Client: My target is the ATP synthase epsilon chain from Actinomycetes: MATLHVELLMPDRSLWSGEAGMVIAKTIDGDIGIMPGHSPVFGILSPGSLVRIREVPGDDSPGDAVRAAVRDGFLSVTNDRVSILTSTGQIAADVDVPAARSDLDSATNAAGAAAAVEESVDVRYARALLRAADQQA

My starting nanobody is: EVQLVESGGGVVQPGGSLRLSCAASGFTFSSRGMYWYRQAAGIERELIASIFPPGTIDYVDSVKGRFTISRDNSENTMYLQMNSLRAEDTGLYYCATDLEDIDRFDEVWGQGTLVTVSS

Structure prediction before any mutation:
Amino acid sequence: MATLHVELLMPDRSLWSGEAGMVIAKTIDGDIGIMPGHSPVFGILSPGSLVRIREVPGDDSPGDAVRAAVRDGFLSVTNDRVSILTSTGQIAADVDVPAARSDLDSATNAAGAAAAVEESVDVRYARALLRAADQQA
Amino acid sequence: EVQLVESGGGVVQPGGSLRLSCAASGFTFSSRGMYWYRQAAGIERELIASIFPPGTIDYVDSVKGRFTISRDNSENTMYLQMNSLRAEDTGLYYCATDLEDIDRFDEVWGQGTLVTVSS
């Protein structure tokens, strides 16, 4: 079975690395899904979005094997290698849900008006953390 | 009110063709990635094809060259053209998408349409 080699990186550490059959991300131009054999791509990640990794060898999950929240960053695809670089991110297993919920409340209050809330990167990222951990935000 | 409804399944001989449709409603179709899965009896669902805007398409090797995924944003419909069908393509075919709301993320599945390839 063909796979992608996936690296999800921060400047100081790797959040996840492994083989997968599919990576799904959200770019500023819309959703993107990558399977083995995909054409080369470079994309800018949507602020406060999810990176989702599926079809990991040995993982029998029908859905995502890995979910990660990313505040920002880039996605690069070439020769079945997917590199995702973010300044701030976290995988679902390591999300501190109470902290993320407190951060969401704080960011929402700081933004004020409803339109400003929707555009706040702090709000978007806190929501992404909660969604990665399968929580209602 | 978010719905995916598959259609176009049926009984076909080996080597035959079928075209499946997935009608979508209740969300902004044109911006979403869409998937086809299939499930044979006693086996877990298998991802077989995906289509993402602005037209990124991928297939698993077992269907590559035989199946074609497409979408019509004006009709909110995704299609799967299946050619050169084989007995091992028999199964329940599902379309799926991921619905993202401001506060949450959900996976949405259709009910499936049955494809039977038999002589």

How does it sit?

Consultant: Numbering each chain sequentially, binder Tyr35 and Phe52 cover target Met22 and Ile24. In CDR3, Asp98, Glu100 and Glu107 form salt bridges with a basic patch of target Lys26, Arg52, Arg54, Arg67 and Arg131. Nothing here is measured: structures are predicted, and each effect is judged by a computed interface score.

Client: What does D58Y do in the first trial?

Consultant: It is predicted to be harmless, with no gain. In CDR2, Asp58 touches target His38 and hydrogen-bonds to the Met35 backbone. Tyrosine lies against target Met22 and Met35 and bonds to Glu55 as the pose shifts. Gains and losses apparently cancel, so the start remains the working design.

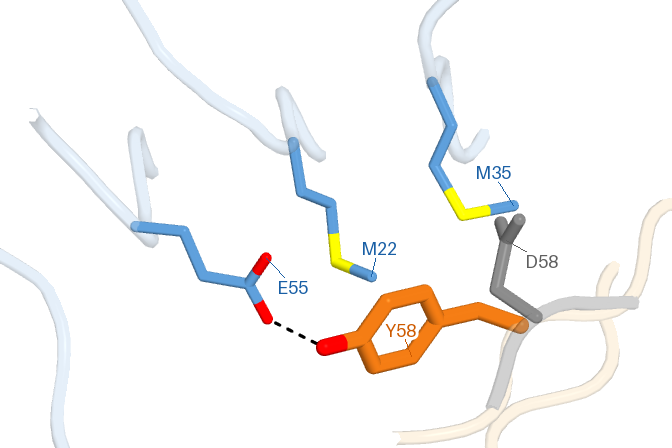
D58Y near target Met22, Met35 and Glu55, with the old binder laid onto the new pose, the old side chain gray, the new orange and target residues blue. The close-ups each come from a single predicted structure, whose polar contacts are dashed; the text follows the consensus of the predictions, so the two can differ.

Client: And D98Q, in CDR3?

Consultant: Predicted affinity falls. Asp98 pairs with target Arg52 and Arg54, which neutral glutamine cannot do by charge. This variant has no reliable pose to inspect.

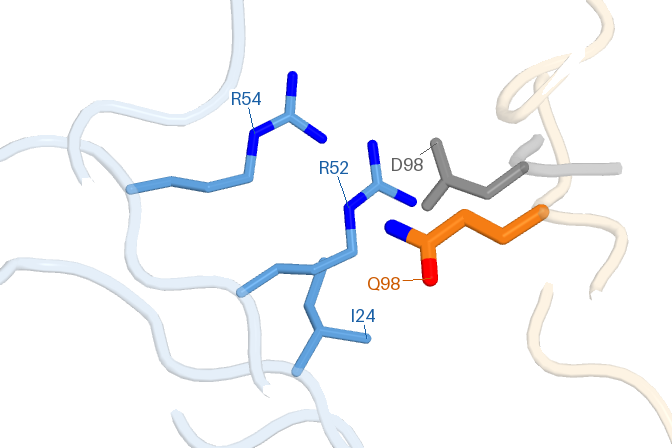
D98Q with target Ile24, Arg52 and Arg54.

Client: What about D98E?

Consultant: It is inferior by the score, again without a dependable pose. Glutamate keeps the charge, so aspartate's shorter reach probably matters too.

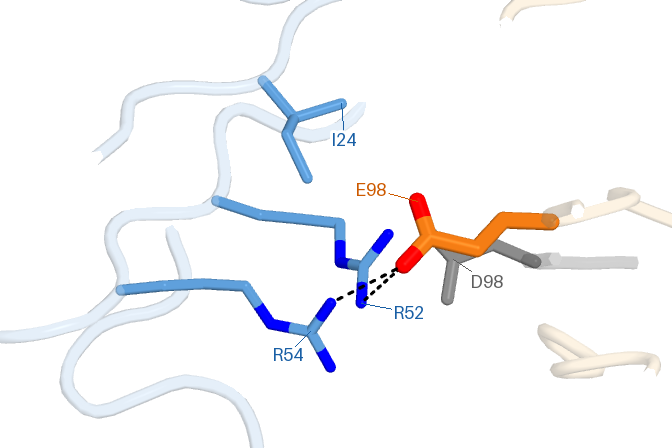
D98E with target Ile24, Arg52 and Arg54.

Client: How does G33K fare in CDR1?

Consultant: The predicted effect is negative. Gly33 only grazes target Asp31. Lysine would offer an opposite charge, yet the binder cannot be placed with confidence, perhaps for lack of room.

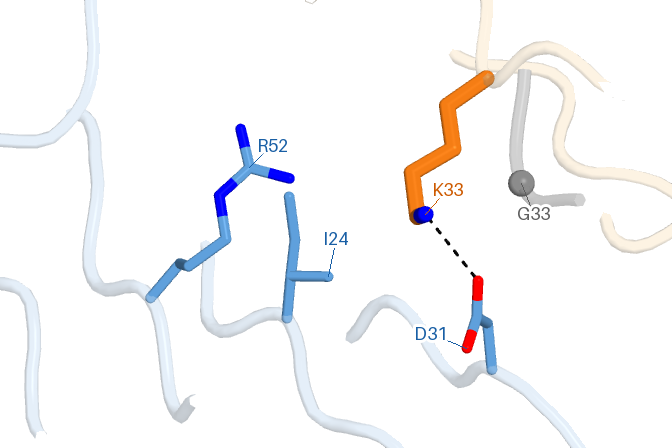
G33K with target Ile24, Asp31 and Arg52.

Client: And G33N?

Consultant: That is also predicted to be harmful, and its placement is uncertain. With a smaller, neutral residue losing too, the position may need glycine's size or backbone freedom.

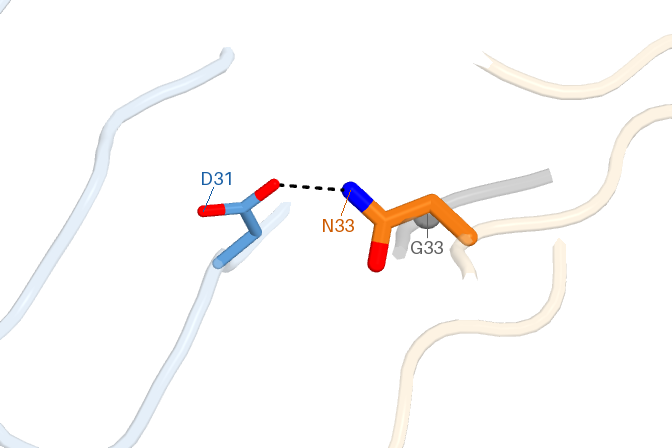
G33N beside target Asp31.

Client: What happens with T56L in CDR2?

Consultant: Predicted affinity falls. Thr56 rests against target His38. Leucine may be too bulky or greasy there, though no trustworthy pose confirms it.

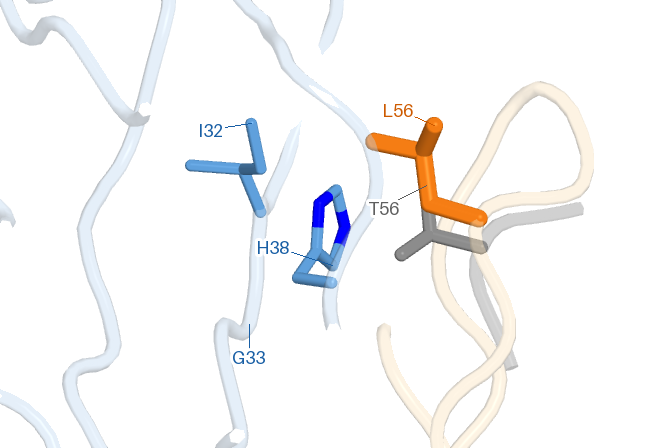
T56L with target Ile32, Gly33 and His38.

Client: What about D101T and I102Y together in CDR3?

Consultant: Predicted affinity rises sharply, and both mutations enter the working design. Before, Asp101 has no steady contact and Ile102 just brushes target Arg131. Now both backbones hydrogen-bond to that arginine, while Tyr102 lies against helical target residues Leu104 and Arg127, with a backbone bond to the latter. Binder Asp103 also gains a salt bridge to target Arg101 and contact with Leu130. Engaging the helices plausibly explains the gain, but neither mutation can be credited alone.

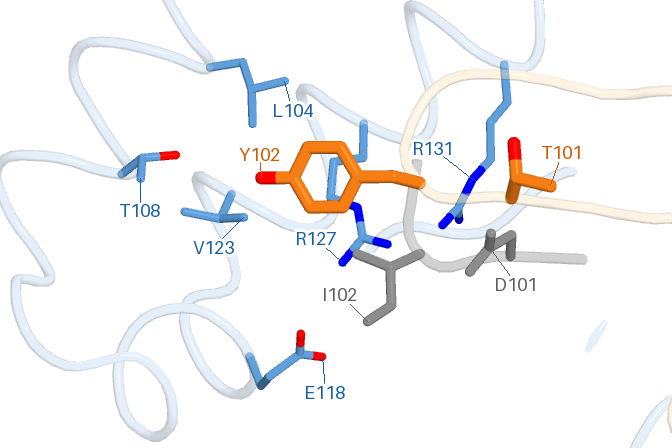
D101T and I102Y with target Leu104, Arg127 and Arg131.

Client: And T56Y combined with F105Y?

Consultant: The pair is inferior to the working design by the score. Tyr56 keeps target His38 and adds Ile32. In CDR3, Tyr105 retains phenylalanine's packing and hydrogen-bonds to target Arg52, but loses a backbone bond to target Gln136. These contacts do not clearly explain the decline or show which mutation causes it.

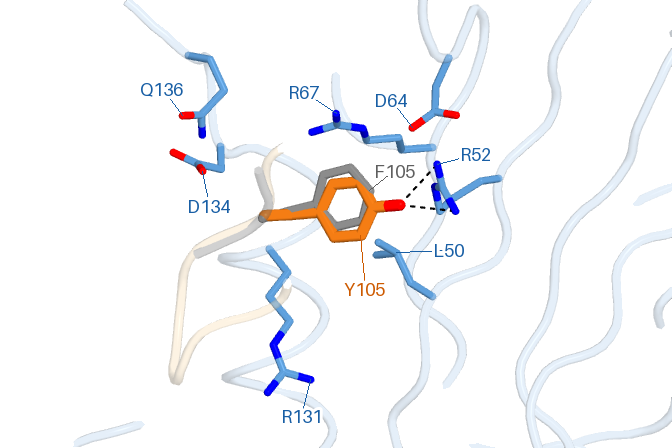
F105Y with target Leu50, Arg52, Arg67 and Arg131.

Client: How does D103W compare?

Consultant: Its predicted effect is negative. Tryptophan trades the salt bridge to target Arg101 and contact with Leu130 for a backbone bond to target Ala137. Binder Tyr102 also loses target Leu104, suggesting that the aspartate helps hold the loop against the helices.

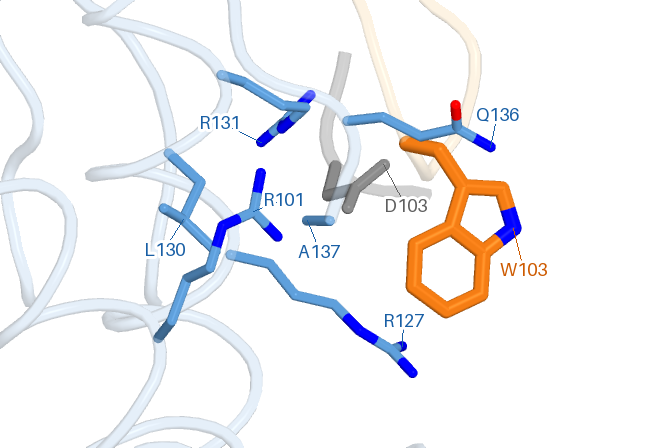
D103W with target Arg101, Leu130 and Ala137.

Client: What does S50G do in CDR2?

Consultant: Predicted affinity falls steeply, and no reliable pose emerges. Ser50 hardly reaches target Met22 and Met35, so contacts do not explain so large a loss. Glycine might loosen the binder's local structure.

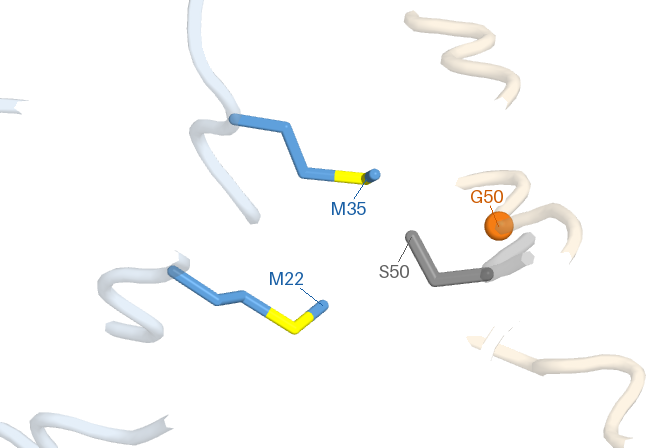
S50G with target Met22 and Met35.

Client: And F105E?

Consultant: It is predicted to be harmful. Phe105 sits against target Leu50, Arg52, Arg67 and Arg131. Glutamate gains a salt bridge to Arg52 but leaves Arg131, and binder Asp103 loses its bridge to target Arg101. This site may prefer a nonpolar partner for the arginines' hydrocarbon stems.

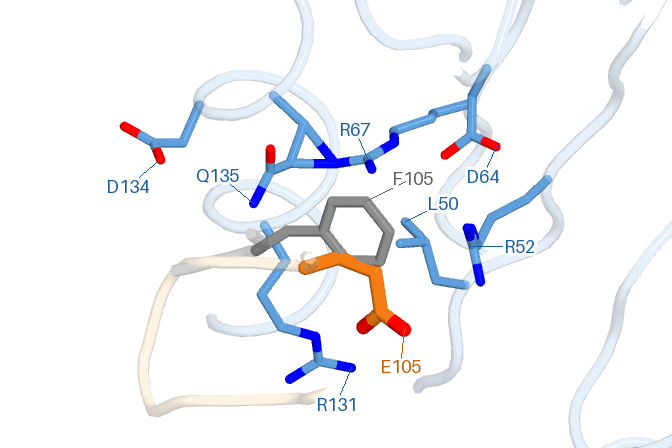
F105E with target Leu50, Arg52, Arg67 and Arg131.

Client: What about R32D in CDR1?

Consultant: By the score, it is inferior. Arg32 pairs with target Asp31 while close to the like-charged Lys26. Aspartate pairs with that lysine but faces Asp31, exchanging one repulsion for another. Binder Tyr102 also loses contact with target Leu104 and its bond to Arg127, which may contribute.

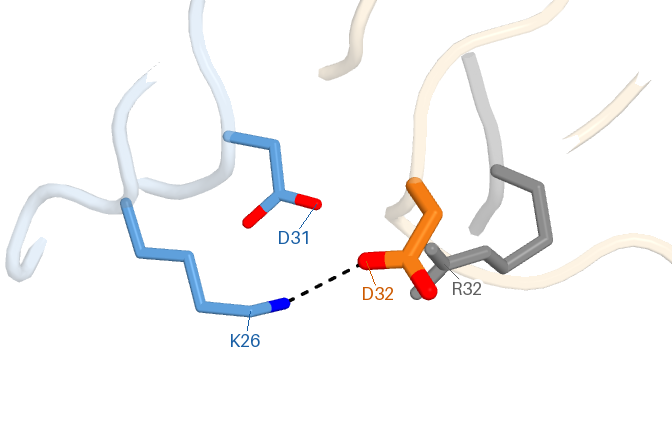
R32D with target Lys26 and Asp31.

Client: How does T56S fare?

Consultant: The predicted effect is positive, and it joins the working design. Where threonine leans on target His38, serine hydrogen-bonds to it. A small polar residue seems to fit best, consistent with the losses in the leucine and tyrosine trials.

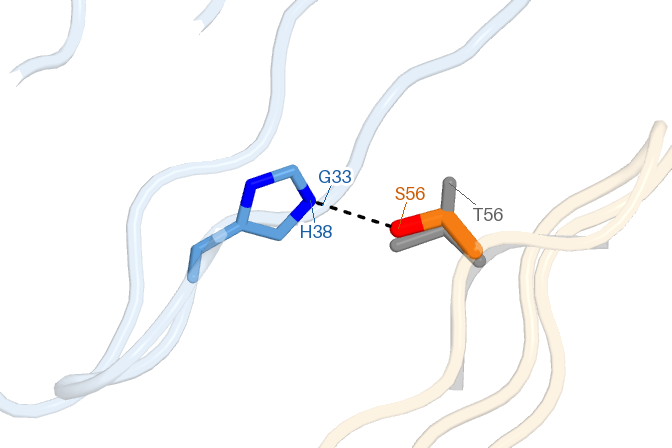
T56S with target Gly33 and His38.

Client: And Y102N?

Consultant: Predicted affinity falls. Asparagine hydrogen-bonds to target Arg131 but gives up tyrosine's packing against Leu104 and Arg127. Binder Asp103 loses target Arg101 and Leu130 too, so that packing probably supports the neighboring contacts.

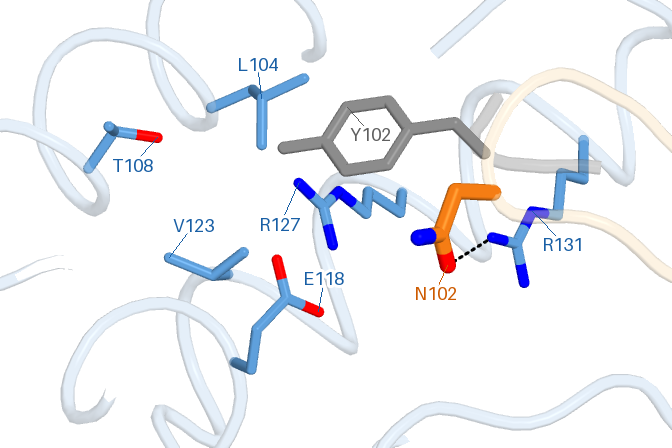
Y102N with target Leu104, Arg127 and Arg131.

Client: What about Y102S?

Consultant: It is likewise predicted to be harmful. Serine only skims target Arg131, and binder Asp103 loses the same partners. Small polar side chains appear unable to cover this helical surface.

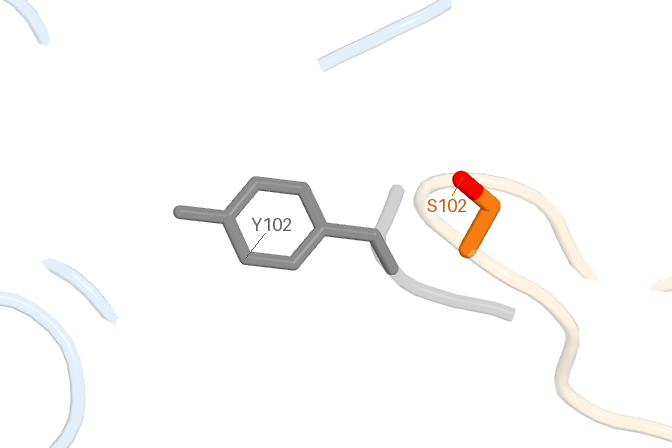
Y102S with the old binder laid onto the new pose and no target residue near enough to draw.

Client: What does F105L do?

Consultant: It is superior by the score and is carried forward. Leucine stays against target Arg52 and Arg67, drops Leu50 and Arg131, and makes a backbone bond to target Asp134. Elsewhere, binder Tyr37 bonds to the backbone of target Pro62, and binder Glu100 regains its bridge to target Lys26. A compact nonpolar residue may let the loop settle better.

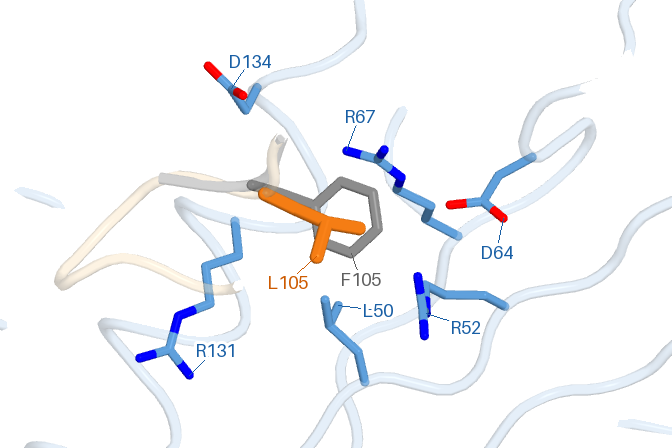
F105L with target Arg52, Arg67 and Asp134.

Client: And Y102P?

Consultant: Predicted affinity is about unchanged, so the working design keeps tyrosine. Proline loses target Leu104 and the backbone bond to Arg127, but still rests on Arg127 and bonds through the backbone to Arg131. Since asparagine and serine both lose that packing, it may matter more than an aromatic ring.

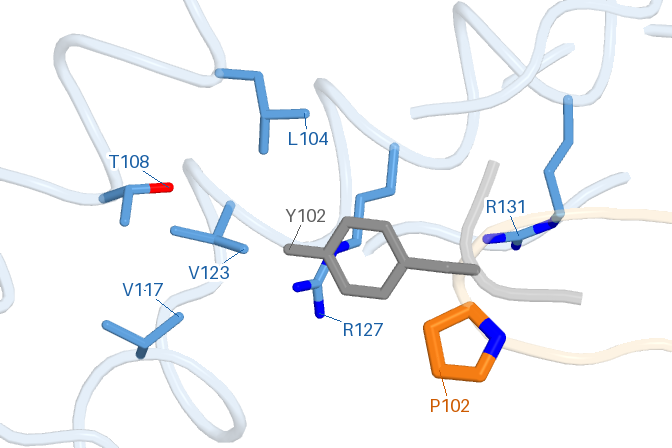
Y102P with target Leu104, Arg127 and Arg131.

Client: Which design ranks highest overall?

Consultant: The one carrying T56S, D101T, I102Y and F105L: EVQLVESGGGVVQPGGSLRLSCAASGFTFSSRGMYWYRQAAGIERELIASIFPPGSIDYVDSVKGRFTISRDNSENTMYLQMNSLRAEDTGLYYCATDLETYDRLDEVWGQGTLVTVSS

It is far superior to the start by the score, though its predicted interface is only moderately confident.

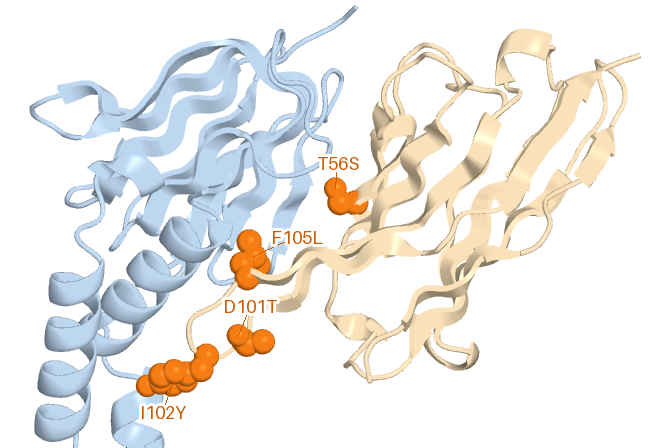
The final complex, with the target pale blue, the binder pale orange and the side chains changed by T56S, D101T, I102Y and F105L as orange spheres.

Client: So what does this target want from a binder?

Consultant: The predictions favor a CDR3 spanning the target's basic strands and its helices. That means aspartate at binder position 98 for target Arg52 and Arg54, and another at 103 for target Arg101. Beside Thr101, position 102 suits a residue that packs against target Arg127, such as tyrosine or proline, while 105 does best with nonpolar leucine. In CDR2, small polar Ser56 suits target His38. Binder Tyr35 and Phe52 cover the hydrophobic patch, and Glu100 and Glu107 add salt bridges, though no trial varies them.

The predictions argue against replacing binder Gly33 or Asp98, removing the Ser50 side chain, reversing the charge at 32, adding bulk at 56 or 103, or putting small polar residues at 102. Even on this arginine-rich surface, extra acid is not automatically favored, as glutamate at 105 shows.